Student: The target is Cystatin-B from Percomorphaceae, with this sequence: MPNQTHRCCGGTSEVKPADQKIQDIADSVKSQVEEKAGKKYCKFLVKSYKSQVVAGTNFFMKVSVSLKEDHIHVRVFQGLPHTGGALEVHGLQESKSHHDPIEYF

The starting minibinder has this sequence: GNHQRRRRLERVIDEIENEMDKFMNKIDREFERRRIRGIERVFERELSKLKAKVEKKAKQLDEEDASKVMKEMRIVFEQMKSDFRRRKRNQ

Predicted starting complex, target first:
Amino acid sequence: MPNQTHRCCGGTSEVKPADQKIQDIADSVKSQVEEKAGKKYCKFLVKSYKSQVVAGTNFFMKVSVSLKEDHIHVRVFQGLPHTGGALEVHGLQESKSHHDPIEYF
Amino acid sequence: GNHQRRRRLERVIDEIENEMDKFMNKIDREFERRRIRGIERVFERELSKLKAKVEKKAKQLDEEDASKVMKEMRIVFEQMKSDFRRRKRNQ
């Protein structure tokens, strides 16, 4: 099913493979994600992501978090430069696999 | 057989993740105690111990599985180093 926000907001990009920029973003918010999840992650490797232009940018990231096939999906908001470009975790979906598509949330 | 191989792989992976959890908890406690002086030496010592334990556990696997695990662990070790440097700067 299409994401409900697709009708109200700009669409997300196609899925992109992880690059160093997105991994740096993930690394900088790892502690925020762990706080929201209530646990620590020994592995935190972005596999892929989508982006969405809003007043800033939303990143929807698929993150591998264990040596087993466990993944999470993380939504990170990056503000515009005039706000300092702060990174905030806005959503978290646990218990995902590498096969679960990145969907808007 | 393949089911015995899979069970051994899963056991070793569980053991490695347990050691990684112990490592992360130790480093977290060092930061909570605000023992910033010497924390680099503690981190390097504990990381070296973790690497040795992971290598020893991976040797329980056949060569193909051990190689795959160690390839993943090299990435994890670099992330641990990067995360440590970021946390230290933010003190």
């Amino acid at each position: 099913m299409p994401n409900q926000t697709h009708r109200c907001c700009g669409g997300t990009s196609e899925v992109k493979p992880a690059d160093q920029k997105i991994q740096d973003i993930a690394d900088s918010v790892k502690s925020q994600v762990e706080e929201k999840a209530g646990k620590k992650y020994c592995k935190f490797l972005v596999k892929s992501y989508k982006s969405q232009v809003v007043a800033g940018t939303n990143f929807f990231m698929k993150v591998s978090v264990s040596l087993k096939e466990d993944h999470i999906h993380v939504r990170v908001f990056q503000g515009l430069p005039h706000t300092g470009g702060a990174l905030e975790v806005h959503g978290l979906q646990e218990s995902k696999s590498h096969h679960d598509p990145i969907e808007y949330f | 057989g393949n089911h015995q191989r899979r069970r051994r792989l899963e056991r070793v992976i569980d053991e490695i993740e347990n050691e990684m959890d112990k490592f992360m908890n130790k480093i977290d406690r060092e930061f909570e105690r605000r023992r910033i002086r010497g924390i680099e030496r503690v981190f390097e010592r504990e990381l070296s111990k973790l690497k040795a334990k992971v290598e020893k556990k991976a040797k329980q696997l056949d060569e193909e599985d051990a190689s795959k695990v160690m390839k993943e662990m090299r990435i994890v070790f670099e992330q641990m180093k990067s995360d440590f440097r970021r946390r230290k700067r933010n003190q």

Tutor: Every structure and outcome here comes from a computational prediction, and none has been confirmed by experiment.

Student: What happens with D to M at position 14, in the binder's first helix?

Tutor: Predicted binding is weaker than for the starting design, which remains our baseline. The binder's D14 forms a salt bridge with K68 in a target loop. With methionine, the binder cannot be placed reliably on the target, perhaps because a nonpolar side chain offers the lysine no polar partner.

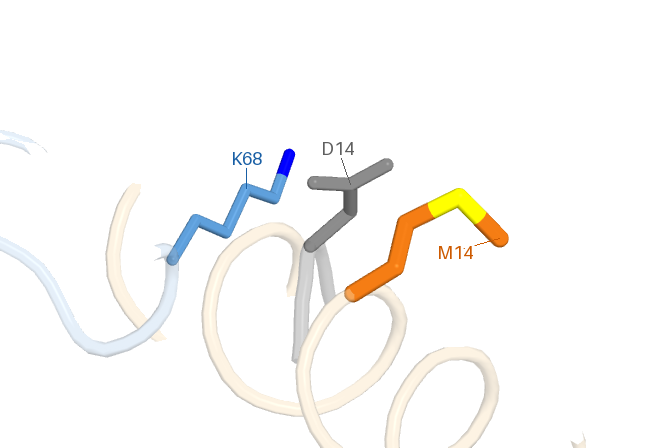
D to M at position 14 is shown near target K68, with the old side chain gray, the new one orange and the target residue blue. These views use one predicted model apiece and draw its polar contacts as dashes; the description keeps to bonds found in a majority of the models.

Student: And R to Y at position 86, in the third helix?

Tutor: Computed binding goes down. The binder's R86 rests against D27, in a target helix, and hydrogen bonds to its backbone. The variant has no dependable bound structure, so I can only infer that a stiff, neutral ring substitutes poorly for arginine's long, flexible, charged side chain.

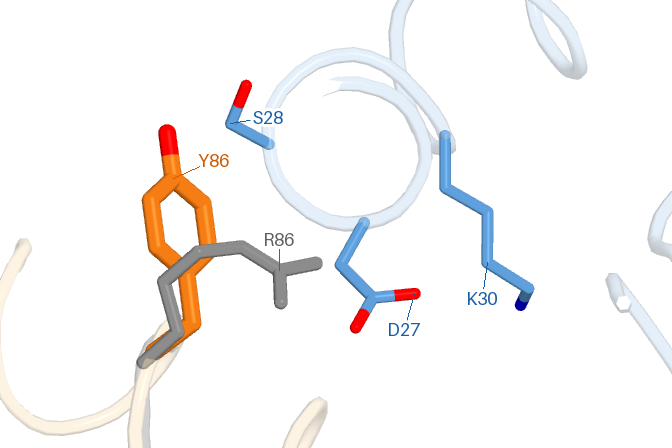
R to Y at position 86 is shown with target D27, S28 and K30, with the variant overlaid on the earlier design's pose.

Student: How does Q to T at position 79, in the same helix, fare?

Tutor: It scores below the baseline. The binder's Q79 makes a hydrogen bond to the backbone of target F44. Threonine is polar too, but may be too short to span that gap. The variant's placement is too uncertain to confirm this.

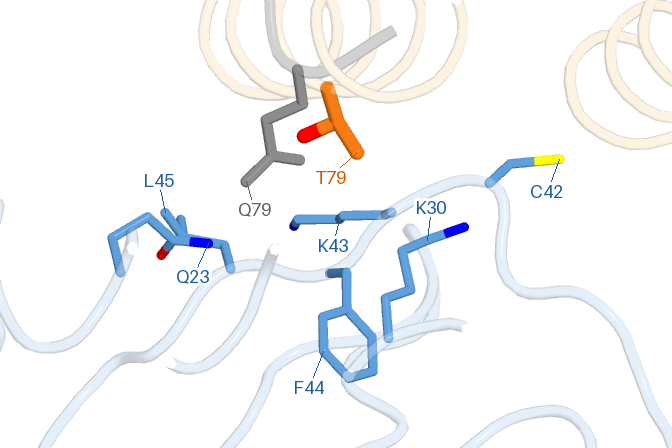
Q to T at position 79 appears with target Q23, K30, C42, K43, F44 and L45.

Student: What about E to T at position 72, also in the third helix?

Tutor: Predicted affinity decreases. The binder's E72 forms a salt bridge with target K43, whereas the threonine variant yields no trustworthy complex. Removing a negative charge beside that lysine is a plausible cause.

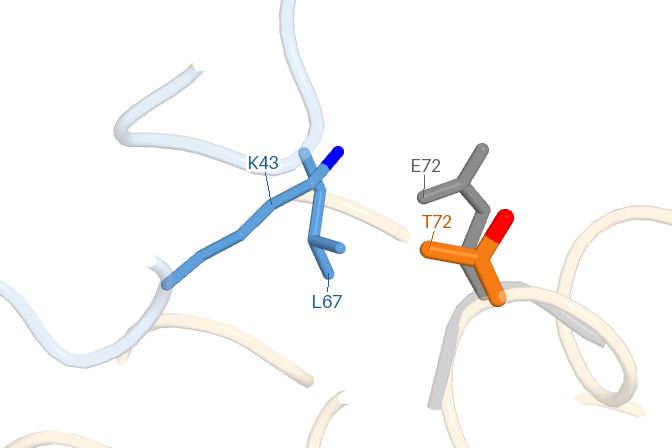
E to T at position 72 is drawn with target K43 and L67.

Student: Back in the first helix, what does E to V at position 17 do?

Tutor: Computed binding goes down sharply. The binder's E17 lies against target L67 and hydrogen bonds to its backbone. Loops often leave backbone groups free for such bonds, but valine's side chain cannot make one. That may explain the drop, though the variant's own contacts are unresolved.

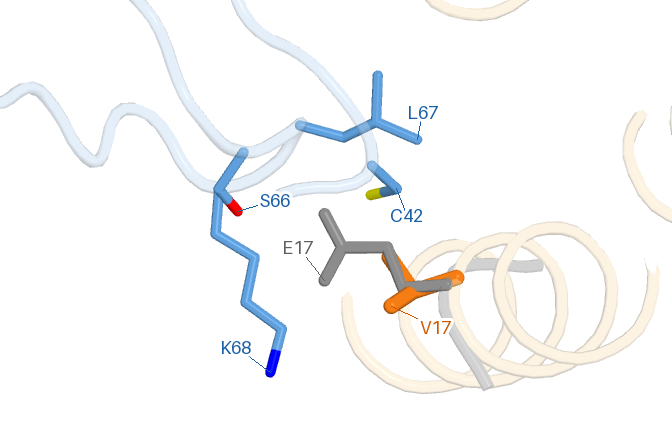
E to V at position 17 is shown with target C42, S66, L67 and K68.

Student: How about M to K at position 73, in the third helix?

Tutor: Predicted binding is weaker. The binder's M73 makes a hydrophobic contact with target L67, and with lysine the modelled arrangement becomes uncertain. The side chains are similar in length, so the likely difficulty is putting a charged group, which favors water, against a leucine.

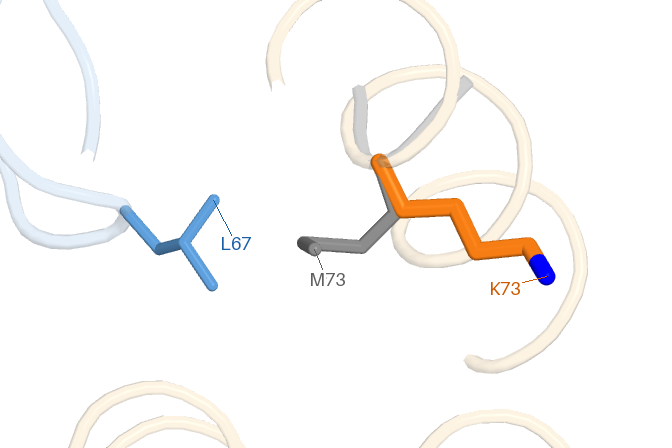
M to K at position 73 is shown with target L67, with the variant overlaid on the earlier design's pose.

Student: What comes of E to F at position 17?

Tutor: This variant scores far below the baseline, with no reliable placement on the target. Phenylalanine offers much more nonpolar surface than valine, yet it also lacks a group to replace glutamate's hydrogen bond to target L67. This suggests that polarity matters more here than bulk.

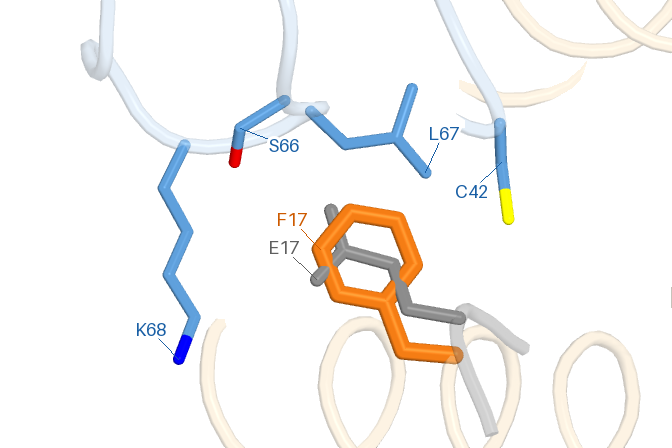
E to F at position 17 appears with target C42, S66, L67 and K68.

Student: And I to V at position 75, in the third helix?

Tutor: Predicted affinity is about the same, so the baseline keeps isoleucine. Both side chains sit against L45 on a target strand. Valine is one carbon smaller but similarly branched and hydrophobic, which seems enough for this contact.

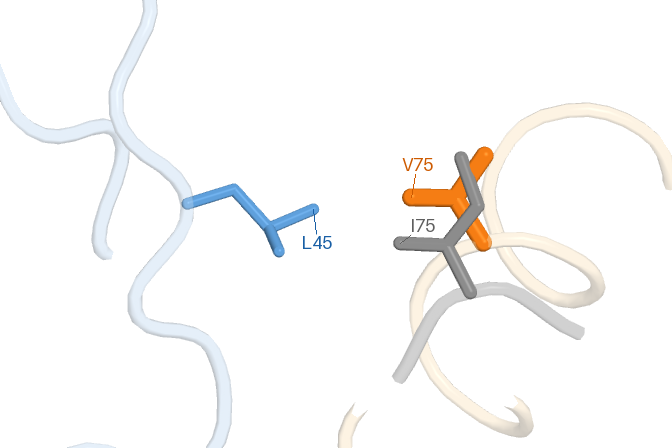
I to V at position 75 is drawn beside target L45.

Student: What does I to L at position 13, in the first helix, do?

Tutor: Predicted affinity increases, and this variant becomes the baseline. Like isoleucine, leucine nestles against target L67 and K68. Nearby, the binder's E17 gains contact with target S66, while its M20 loses contact with target L67. Leucine branches farther from the backbone and generally suits helices better, which may improve the fit, but the contacts alone do not settle the reason.

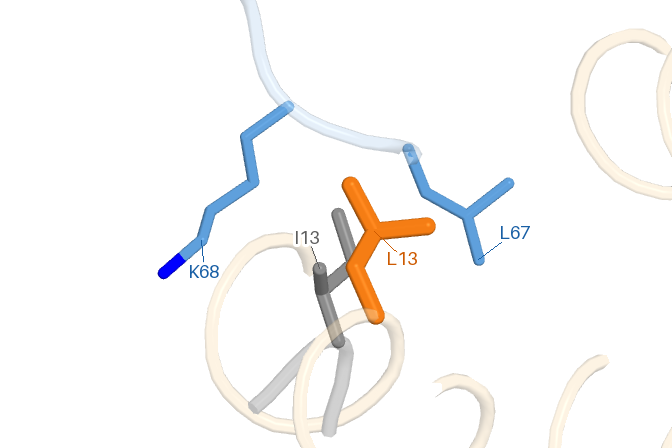
I to L at position 13 is shown with target L67 and K68.

Student: Farther along that helix, how does D to H at position 21 fare?

Tutor: Computed binding goes up, so H21 joins L13 in the baseline. Aspartate only grazes target C42, whereas histidine settles against it. The ring probably gives this loop cysteine a broader surface to meet, although removing the negative charge could also contribute.

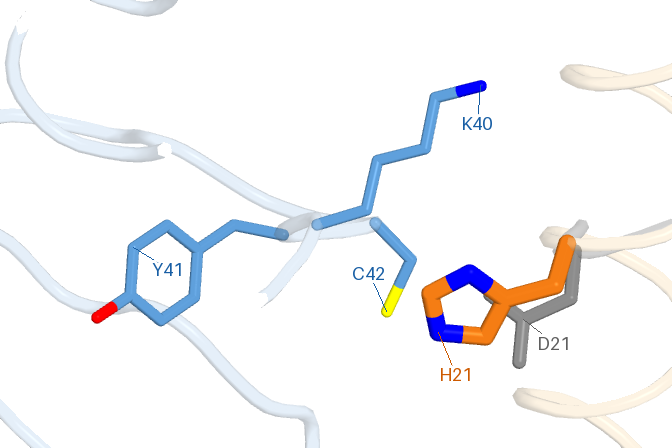
D to H at position 21 appears with target K40, Y41 and C42.

Student: What happens with D to Q at position 14?

Tutor: It scores about level with the baseline, and D14 stays. The salt bridge to target K68 becomes a hydrogen bond to the same residue. Taken with the methionine result, this suggests that the lysine needs a polar partner, which need not be charged.

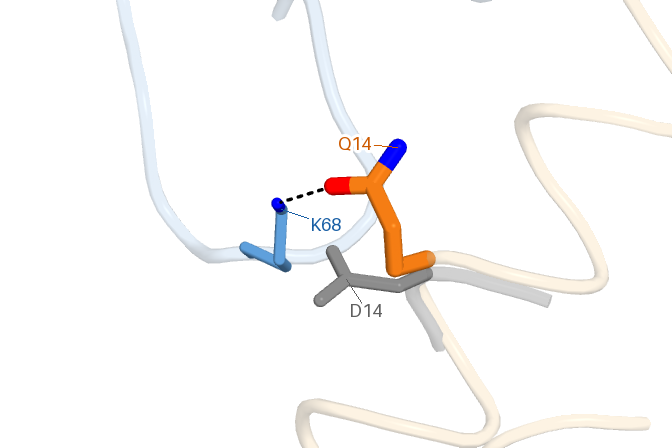
D to Q at position 14 is drawn beside target K68.

Student: And E to L at position 17?

Tutor: Predicted binding is far weaker. In the baseline, the binder's E17 touches target C42, S66 and L67 and hydrogen bonds to the L67 backbone. Leucine retains only the nonpolar contact with L67, and a new salt bridge from binder E10 to target K68 does not compensate. Valine, phenylalanine and leucine differ in shape but all lack a polar tip, which points to the backbone hydrogen bond as an anchor.

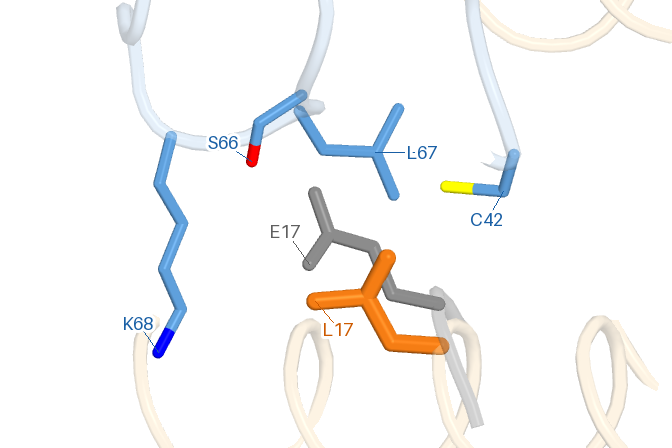
E to L at position 17 is shown with target C42, S66, L67 and K68.

Student: What about L to M at position 13?

Tutor: Computed binding is essentially unchanged, and the baseline keeps leucine. Methionine meets the same target residues, L67 and K68. Unlike isoleucine, neither side chain branches right next to the backbone, which may be why they serve about equally well.

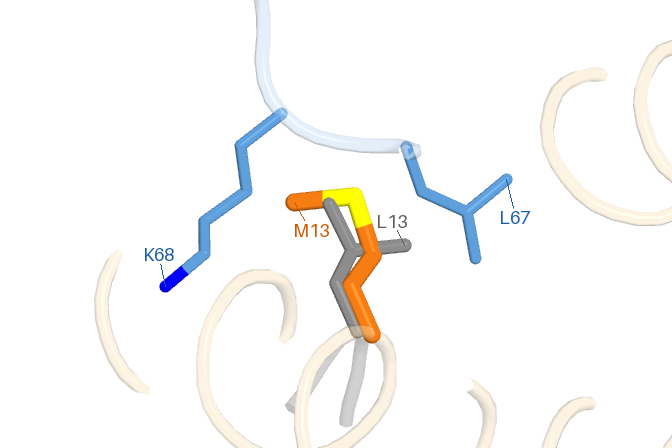
L to M at position 13 appears with target L67 and K68.

Student: How does E to D at position 72 compare?

Tutor: Predicted affinity holds roughly steady, so E72 remains. Glutamate lies against target K43 and L67 and forms the salt bridge with K43, while the shorter aspartate only brushes them. Since threonine scored lower and aspartate does not, a negative charge near the lysine may matter more than close contact.

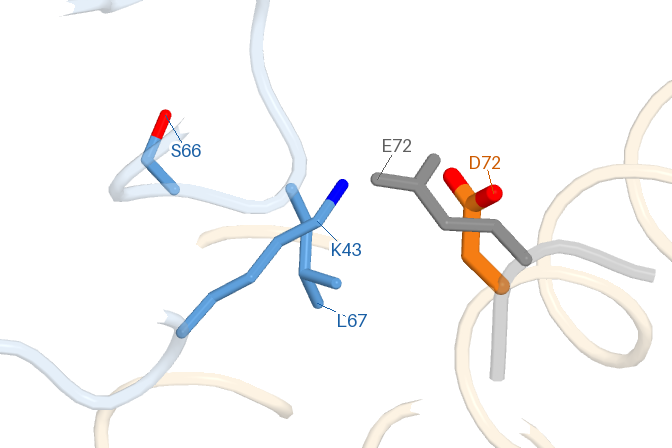
E to D at position 72 is drawn with target K43, S66 and L67.

Student: In the second helix, what does Q to E at position 60 do?

Tutor: The variant scores about the same as the baseline, and the mutation is not carried forward. Neither side chain makes lasting contact with the target, so the added charge presumably has no partner there to attract or repel.

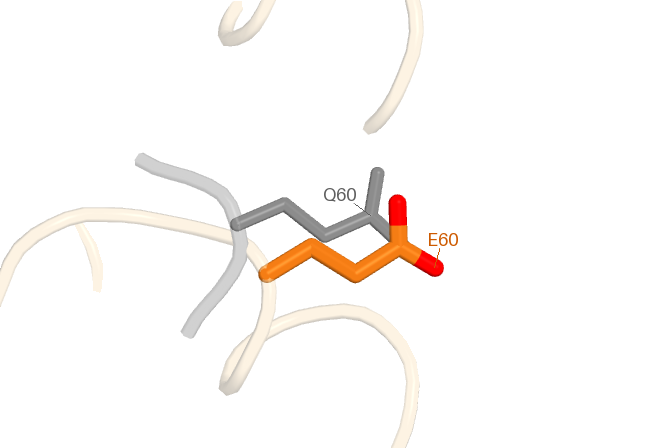
Q to E at position 60 is shown with no target residue close enough to draw.

Student: And M to H at position 73?

Tutor: Computed binding goes down. Histidine still touches target L67, as methionine does, but the binder's neighboring E72 loses its close packing against target K43 and L67. Lysine and histidine are both more polar than methionine, so this position appears to prefer a hydrophobic side chain. The rigid ring may also disturb the local fit.

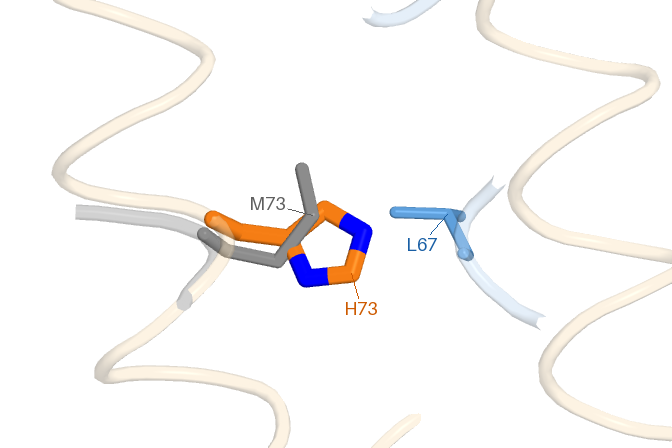
M to H at position 73 appears beside target L67.

Student: What comes of E to R at position 72?

Tutor: Predicted affinity decreases. Arginine gives up glutamate's salt bridge with target K43, instead forming one with target E69 and a hydrogen bond to the backbone of target L67. New bonds therefore need not mean a gain. Threonine, aspartate and arginine together fit the idea that this position favors a negative charge.

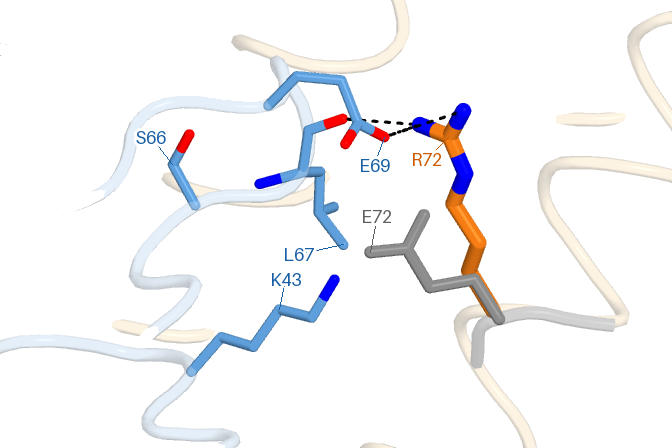
E to R at position 72 is shown with target K43, S66, L67 and E69.

Student: How does M to H at position 80, in the third helix, fare?

Tutor: Predicted binding is stronger, and the mutation enters the baseline. Methionine has no consistent contact with the target, while histidine rests against target C42 and hydrogen bonds to its backbone. The gain probably comes from a ring that supplies both a flat surface and nitrogens able to bond with the loop.

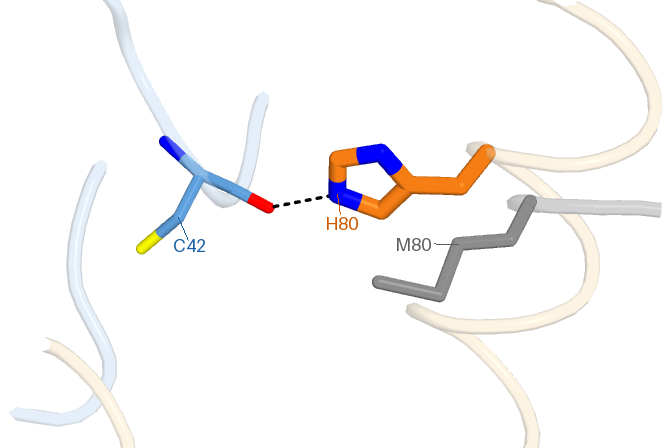
M to H at position 80 is drawn beside target C42.

Student: Which design is the best overall?

Tutor: It combines I to L at position 13, D to H at position 21 and M to H at position 80. It scores far above the starting design, and its interface is predicted with confidence. Its sequence is: GNHQRRRRLERVLDEIENEMHKFMNKIDREFERRRIRGIERVFERELSKLKAKVEKKAKQLDEEDASKVMKEMRIVFEQHKSDFRRRKRNQ

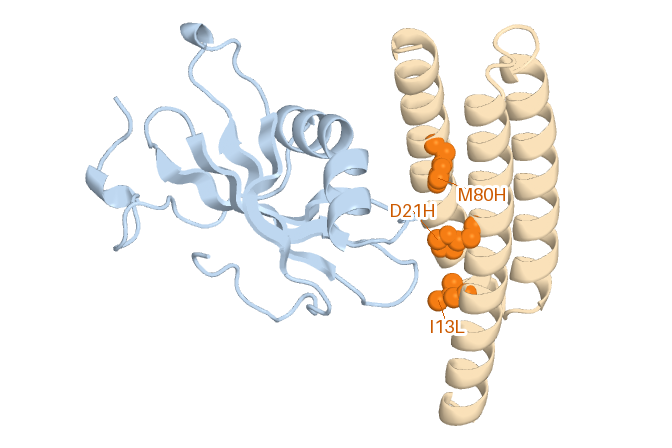
The whole final complex is shown with the target pale blue, the binder pale orange and the side chains that differ from the start as orange spheres.

Student: So what does this target want from a binder?

Tutor: The predictions favor using the binder's first and third helices to grip the target loops around C42 and L67, combining nonpolar contact with hydrogen bonds to the backbone. Binder E17 looks most important, bonding to the backbone of target L67. Binder Q79 and H80 do likewise at target F44 and C42, respectively. Histidine is also favored over aspartate at position 21, although its contact with target C42 is not evident in the final complex.

Around target L67, the predictions favor hydrophobic side chains: leucine or methionine at binder position 13, and methionine at 73. Isoleucine or valine at 75 serves against target L45. The target's lysines appear to want polar partners, with aspartate or glutamine at binder position 14 for K68 and an acidic residue at 72 for K43. Arginine is favored at 86, beside target D27. Binder I16, M20, M24 and V76 add further contact, and binder D28 forms a salt bridge with target K40, but no variant tests these.

Above all, the predictions argue against hydrophobic replacements at binder position 17. They also disfavor methionine at 14, threonine or arginine at 72, lysine or histidine at 73, the shorter threonine at 79 and tyrosine at 86.